# Design review: a minibinder for a mycobacterial iron ABC transporter substrate-binding protein

The starting design is a 64-residue, three-helix minibinder that lies across a largely helical face of the iron ABC transporter substrate-binding protein from Mycobacterium. Every structure and outcome described here comes from computational prediction, and none has been measured.

Target sequence: MFAADRMRSLIEAVDQKFAAVAQRHPRWRGKKALLLQGRLWQGNVVATLAGWRTDFLNDMGLVIADSIKPFAVDQRGVIPRDHIKAVLDAADVLIWMTESPEDEKALLADPEIAASQATAQRRHIFTSKEQAGAIAFSSVLSYPVVAEQLPPQISQILGA

Starting design: MVDEEIEEIEELRKEIIDSFPSLYSGPYSDDEKDEILEKEVLKNSNSPLYKEVFKELFNGRRRR

Backbone model:
Amino acid sequence: MFAADRMRSLIEAVDQKFAAVAQRHPRWRGKKALLLQGRLWQGNVVATLAGWRTDFLNDMGLVIADSIKPFAVDQRGVIPRDHIKAVLDAADVLIWMTESPEDEKALLADPEIAASQATAQRRHIFTSKEQAGAIAFSSVLSYPVVAEQLPPQISQILGA
Amino acid sequence: MVDEEIEEIEELRKEIIDSFPSLYSGPYSDDEKDEILEKEVLKNSNSPLYKEVFKELFNGRRRR
């Protein structure tokens, strides 16, 4: 097999894995997701804007919540303190790319996050370090890990 | 043979990511971290095959 054919096969396998998730979870279609930096930046929540970094969520049937659009700066949504609750509460599932239990603890201790309906309704996912790296600096080989590990976490929030 | 390059590049990706003090904070933006990752991985070989494998592993699914 030539290198280009091998790489195309790996890419197609990833695409098929995410498509299979969407097929198993038709009720996720149109549910709103946010992909969030696992640490606050200068007190602000940092969200990944819809684009190639979030396409894997679309591949599973989810859409990126549009609540972050007013806060777009370059390639990120930088959510100021007084908008955190409203932005988080507009999403059905919140995926925090955390690197440690300390990151999770710090996020849940933040007064604005703690006061959100997303927290009251337990709509947060906090990644492992491996998951965070697999998403944030993804490769064709890291995405199978995401496709295997993230859907059960999403299912706990969204149901079947 | 290409499977060897795939595994080497993926292992380097993991090592470089682990070397960052934080994935998202610190002096570098995400784009700068991507550039650092590319630069460090491509130091490992001047081979055109290696460069093509890197490109496909990191950019092959991009739709933007």

Binder helices 1 and 3 share a hydrophobic patch around target M7 and L141. The loop after helix 1 reaches target E99, while binder I17, L23, K33 and L37 gather around target F137. Salt bridges link binder D3 to target R6, binder D34 to target R53, and R61 in the binder's tail to target D15 and D59.

Each variant carries several swaps and is compared with the baseline, the best design up to that point, so an outcome belongs to the whole set.

1. With E10->M, D34->E and F58->Y, one swap in each helix, the variant ranks far lower than the starting design. In the baseline, E10 hydrogen-bonds to target S139, D34 pairs with target R53, and F58 grazes target S138. Methionine cannot reproduce the glutamate's polar bond, which may matter, but the variant has no reliable placement from which to read new contacts.

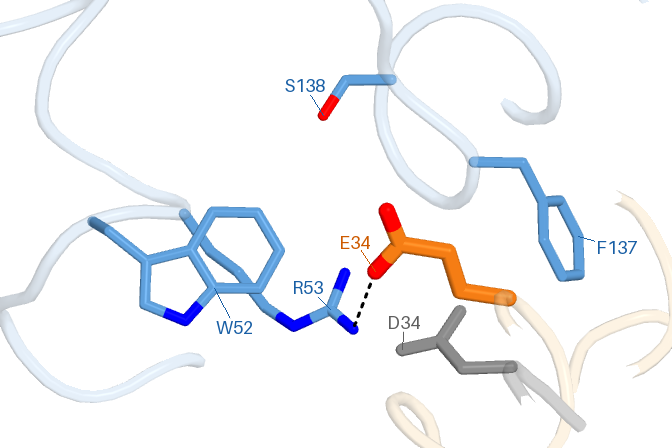
D34->E beside target W52, R53 and F137, with the old side chain gray, the new one orange and target residues blue. Only one of the repeated predictions is pictured each time, with dashes for its possible hydrogen bonds; the text counts only contacts that most of the models share.

2. E10->T, D34->I and F58->N make predicted binding much weaker. Again the model cannot place the binder with confidence. Threonine shortens the reach toward target S139, isoleucine removes the charge facing target R53, and asparagine gives up an aromatic ring. Any of these could contribute.

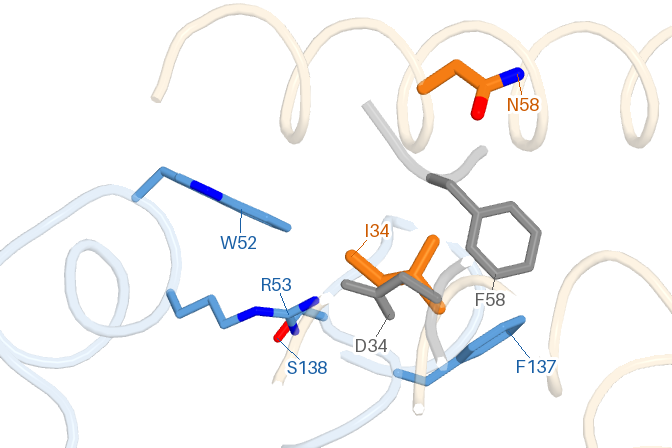
D34->I and F58->N near target R53, F137 and S138.

3. Y24->V in the loop, K33->R in helix 2 and E56->L in helix 3 give a variant predicted to bind far more tightly. Y24 reached target Q37 and M97. The smaller valine sits against target A132, G133, A136 and F137, and its backbone bonds to target E99. R33 keeps the lysine's contact with target F137. L56 touches target A3 and A4 as well as M7, a nonpolar patch that plausibly suits leucine better than glutamate. Binder D18 also gains a salt bridge to target K129. All three swaps enter the baseline.

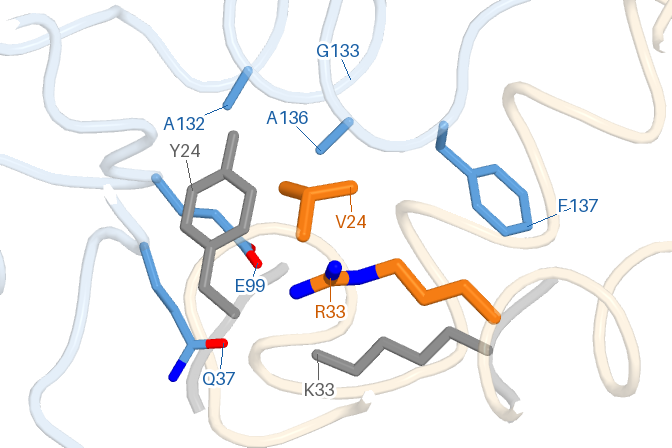
Y24->V and K33->R near target E99, A136 and F137, with the old binder laid onto the new pose.

4. The variant carrying R13->S, V24->I and D31->T ranks much lower. From helix 1, R13 bonded to the backbone of target G133 and F137, whereas the short serine makes no lasting contact. I24 keeps most of the valine's neighbors but loses target F137, and T31 in helix 2 gains a hydrogen bond to target Q75. The binder shifts, bringing its R61 near the like charge of target R53. Losing the long arginine at position 13 may be what loosens it.

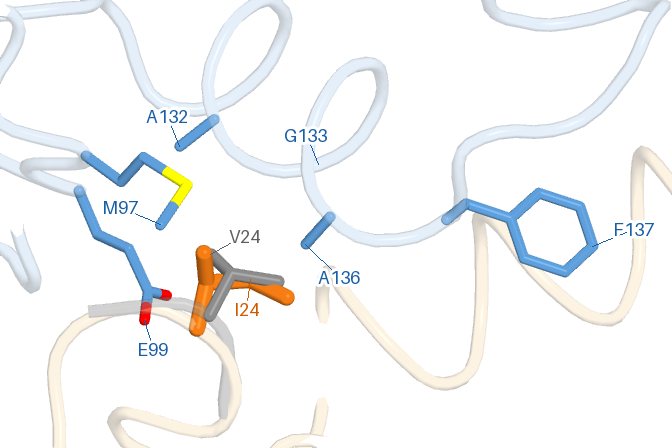
V24->I among target E99, A132, A136 and F137.

5. Predicted binding is far weaker with V2->A, E10->M and L57->G, and no dependable pose emerges. V2 in helix 1 rested on target A3 and R6. L57 in helix 3 covered target M7 and L141 and made a backbone hydrogen bond with target V140. Glycine removes that cover and tends to destabilize helices, while methionine again removes the polar group at position 10.

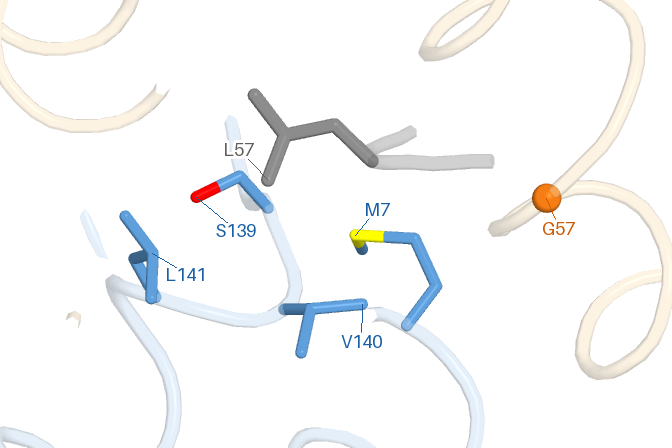
L57->G near target M7, V140 and L141, with the variant laid onto the earlier design's pose.

6. S25->L, D31->T and L37->D together rank far lower, leaving the binder's position uncertain. In the baseline, loop residue S25 fits against target G38, R39 and T98 and hydrogen-bonds to target E99 and D103. Leucine is bulkier and has no hydroxyl. Aspartate at position 37 in helix 2 puts a charge where leucine met the ring of target F137. Both changes look costly.

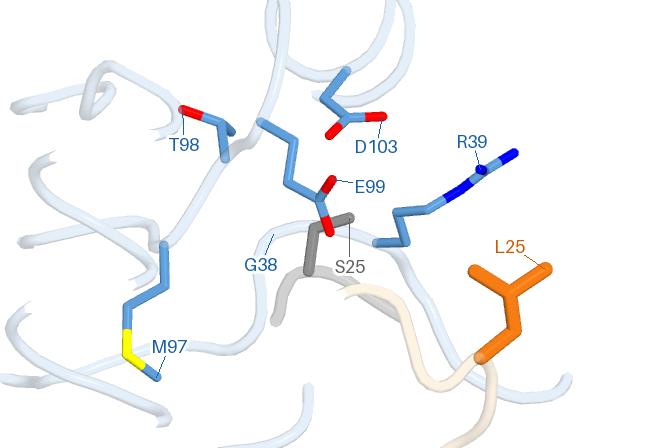
S25->L near target G38, R39, E99 and D103, with the variant laid onto the earlier design's pose.

7. With S25->D, R33->L and L56->M, the design is predicted to bind much more weakly. D25 forms a salt bridge with target R39 but gives up the serine's whole network, perhaps because target E99 and D103 repel another acid. L33 retains target F137 and adds target R53. M56 keeps target M7 but loses target A3 and A4.

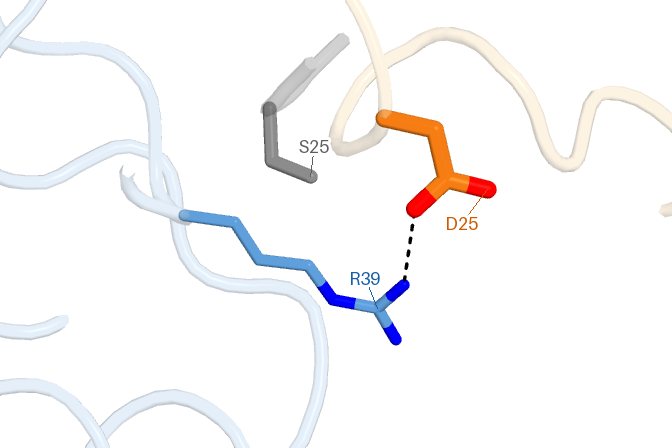
S25->D beside target R39, with the old binder laid onto the new pose.

8. S25->E, D31->Q and R64->T also leave predicted binding far weaker. The longer acid at position 25 likewise trades the serine's hydrogen bonds for a salt bridge with target R39. Q31 bonds to target Q75, and the binder's last residue no longer touches target G51. One charge pair appears to be a poor substitute for a closely fitted loop.

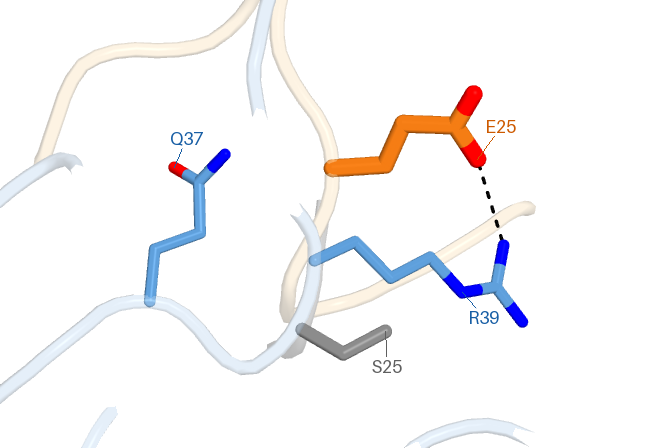
S25->E near target Q37 and R39, with the old binder laid onto the new pose.

9. Combining R33->K, L56->F and L57->I gives a variant that ranks lower. K33 still meets target F137. F56 leaves target A3 and A4 for L10, I11 and V140, while staying on M7. I57 keeps the backbone bond to target V140 but loses target M7 and L141. Shape seems to matter on this patch, since both new helix 3 residues are still hydrophobic.

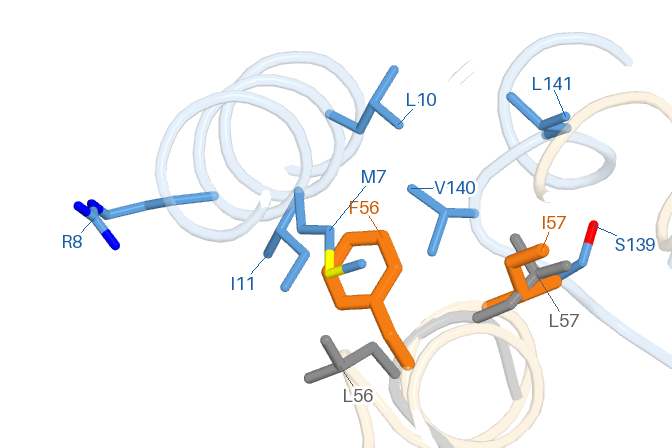
L56->F and L57->I near target M7, L10, I11, V140 and L141.

10. The variant with V2->Y, S25->I and F58->N is predicted to bind far more weakly. No trustworthy pose is available to explain why. Isoleucine may crowd the serine's polar site, tyrosine adds bulk beside target A3 and R6, and asparagine removes the ring that lies against target S138 and S139 in this baseline.

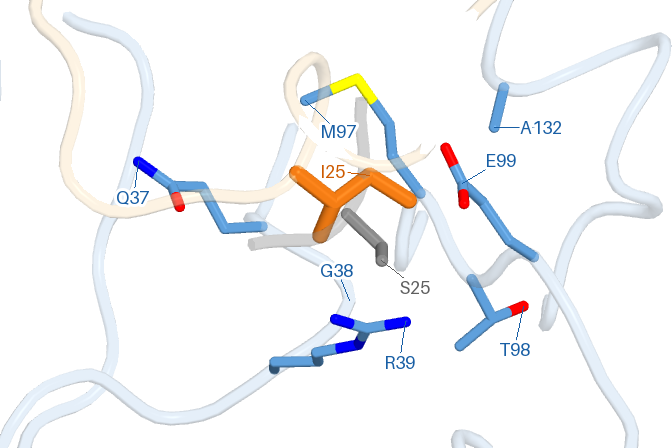
S25->I among target G38, R39, T98 and E99.

11. R33->Y, L57->P and R63->A rank much lower, and the binder again lacks a well-defined position. Tyrosine replaces a flexible side chain beside target F137. Proline has no backbone NH and could distort helix 3 where it bonds to target V140. Alanine in the tail removes the salt bridges that R63 makes with target D15 and D59.

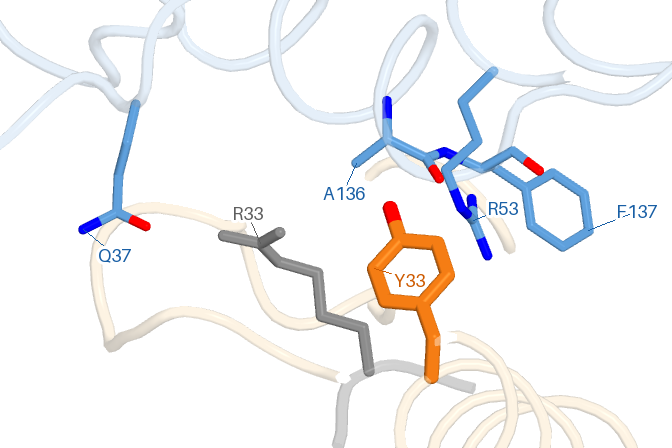
R33->Y near target R53, A136 and F137.

12. With M1->S, S22->G and L49->E, predicted binding is stronger. Position 1 at the N-terminus and position 49 in helix 3 have no persistent target contact before or after. In the loop, S22 bonded to target R39, whereas G22 bonds through its backbone to target E99, and binder S25 picks up a bond to R39. Glycine's flexibility may help the loop settle. Binder E10 and R13 gain bonds to target S142 as R13 releases the target backbone at G133 and F137. This variant becomes the baseline.

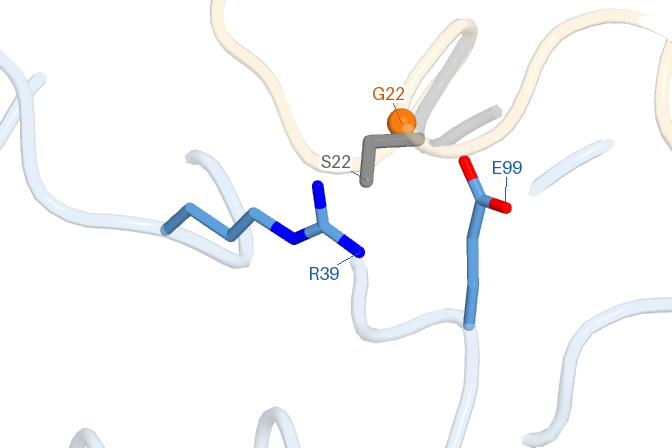
S22->G beside target R39 and E99.

13. D18->N, L57->N and N59->A produce a design predicted to bind more weakly. Neutral N18 in helix 1 loses the salt bridge to target K129. Polar N57 only brushes the patch that leucine covered and loses the backbone bond to target V140. A59 in helix 3 gives up a faint contact with target W52. The first two losses are the likelier causes.

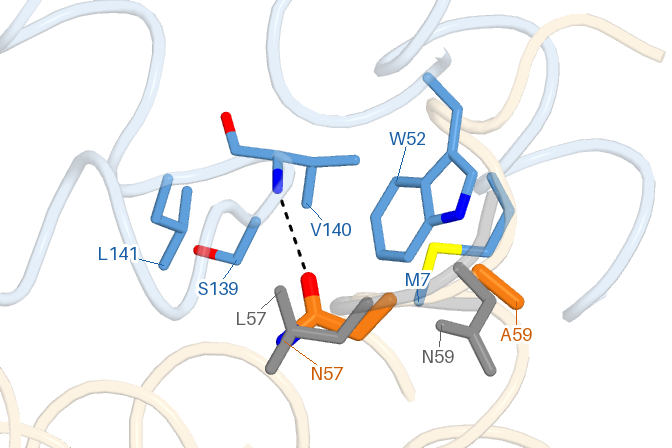
L57->N and N59->A near target M7, W52, V140 and L141.

14. The variant with D3->N, S25->R and F58->L ranks far lower. N3 in helix 1 reduces the salt bridge with target R6 to a hydrogen bond. R25 pairs with target E99 and D103, but it sits near the positive target R39 and loses the backbone bonds to target G38 and R39. L58 loses the phenylalanine's contact with target F137. Position 25 has charges of both signs around it, which may explain why neither acids nor arginine have suited it.

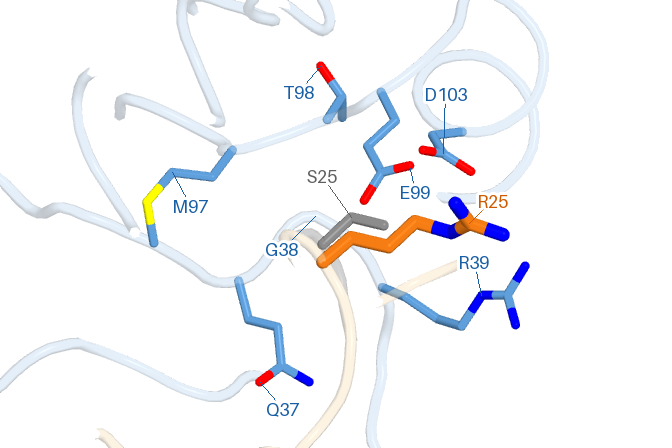
S25->R among target G38, R39, E99 and D103.

15. Predicted binding is much weaker after V2->H, E10->Q and R13->G, all in helix 1. H2 keeps target A3 but loses target R6. Q10 still bonds to target S139 but no longer to S142. G13 loses its bond to target S142 and only skims F137, and the salt bridge from binder D18 to target K129 disappears. As with serine earlier, a short residue at position 13 seems unable to anchor the helix.

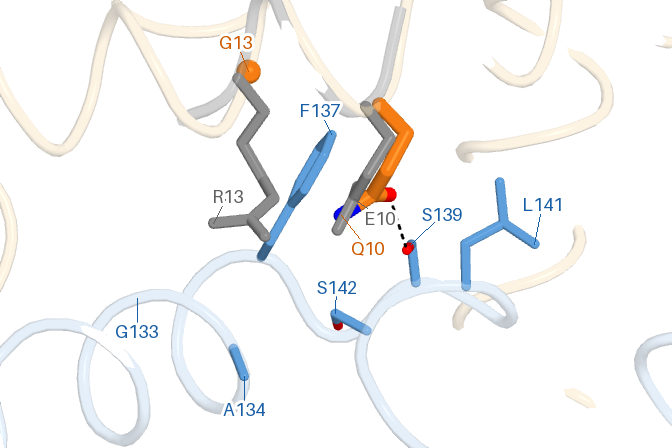
E10->Q and R13->G near target F137, S139, L141 and S142.

16. L23->K and P27->Y in the loop, with F58->Y, rank lower. Proline scarcely reached the target, whereas Y27 lies against target Q37, W41, V46 and R76 and hydrogen-bonds to R76. K23 stays on target F137 but loses the backbone bond to target E99, and Y58 moves off F137. Binder S25 loses its backbone bond to target G38, so the added surface may come at the expense of the loop's fit.

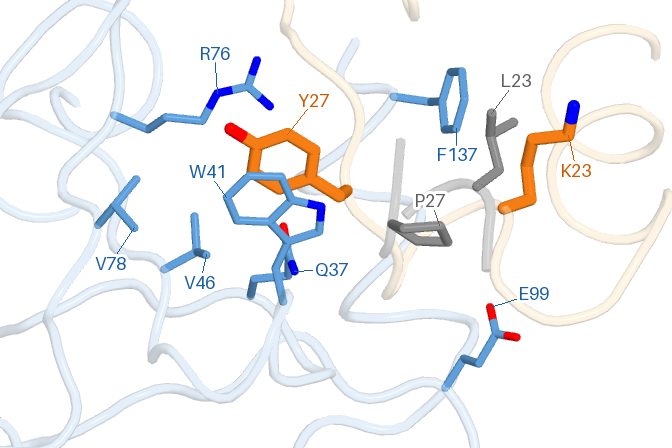
P27->Y and L23->K near target W41, R76, E99 and F137.

17. With L23->M, V24->Y and P27->K, the binder is predicted to bind far more weakly. M23 and Y24 keep their backbone bonds to target E99 and much the same neighbors, and K27 makes no stable contact. Binder E10 and R13 lose target S142, but the contacts do not explain so large a drop. The result is consistent with valine suiting position 24, without isolating it.

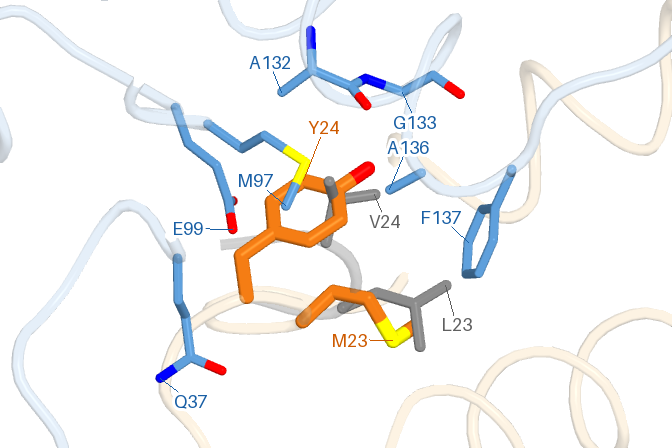
V24->Y and L23->M near target E99, A132, A136 and F137.

The best design is variant 12, which carries Y24->V, K33->R and E56->L along with M1->S, S22->G and L49->E. It ranks far higher than the starting design, and its interface is predicted with confidence.

Final design: SVDEEIEEIEELRKEIIDSFPGLVSGPYSDDERDEILEKEVLKNSNSPEYKEVFKLLFNGRRRR

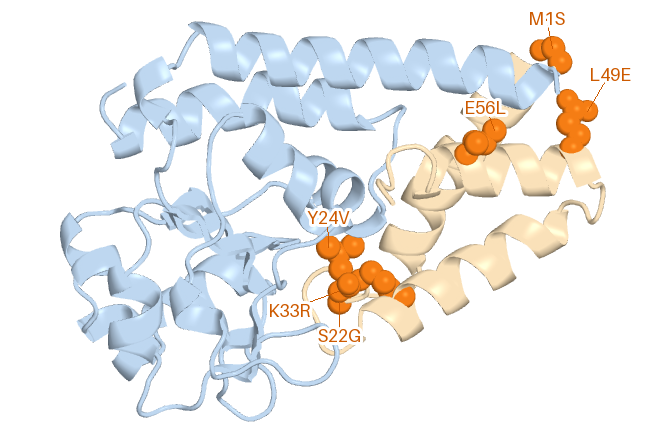
The final complex, with the target pale blue, the binder pale orange and the side chains that differ from the start shown as orange spheres.

For this target, the predictions favor a compact loop at binder positions 22 to 25 whose backbone bonds to target G38, R39 and E99. Glycine at 22, valine at 24 and a small hydroxyl side chain at 25 suit it best among the residues tried. Every variant that puts a bulky or charged residue at 25 ranks far lower, although each also carries other swaps.

The predictions also favor leucines at binder 56 and 57 over the patch around target M7 and L141, and a ring of binder I17, L23, R33, L37 and F58 around target F137. Helix 1 appears to need long polar side chains, E10 and R13, to reach target S139 and S142. At the edges, the best design pairs binder acids at 3, 18, 30 and 34 with target R6, K129 and R53, and binder arginines at 61 and 63 with target D15 and D59.

On this evidence, avoid shortening position 13, removing the acid at 10, enlarging 24 or 25, or putting polar or helix-breaking residues at 57. Be wary too of a new salt bridge or aromatic contact that comes at the cost of the loop's backbone bonds, since such trades accompany weaker predicted binding.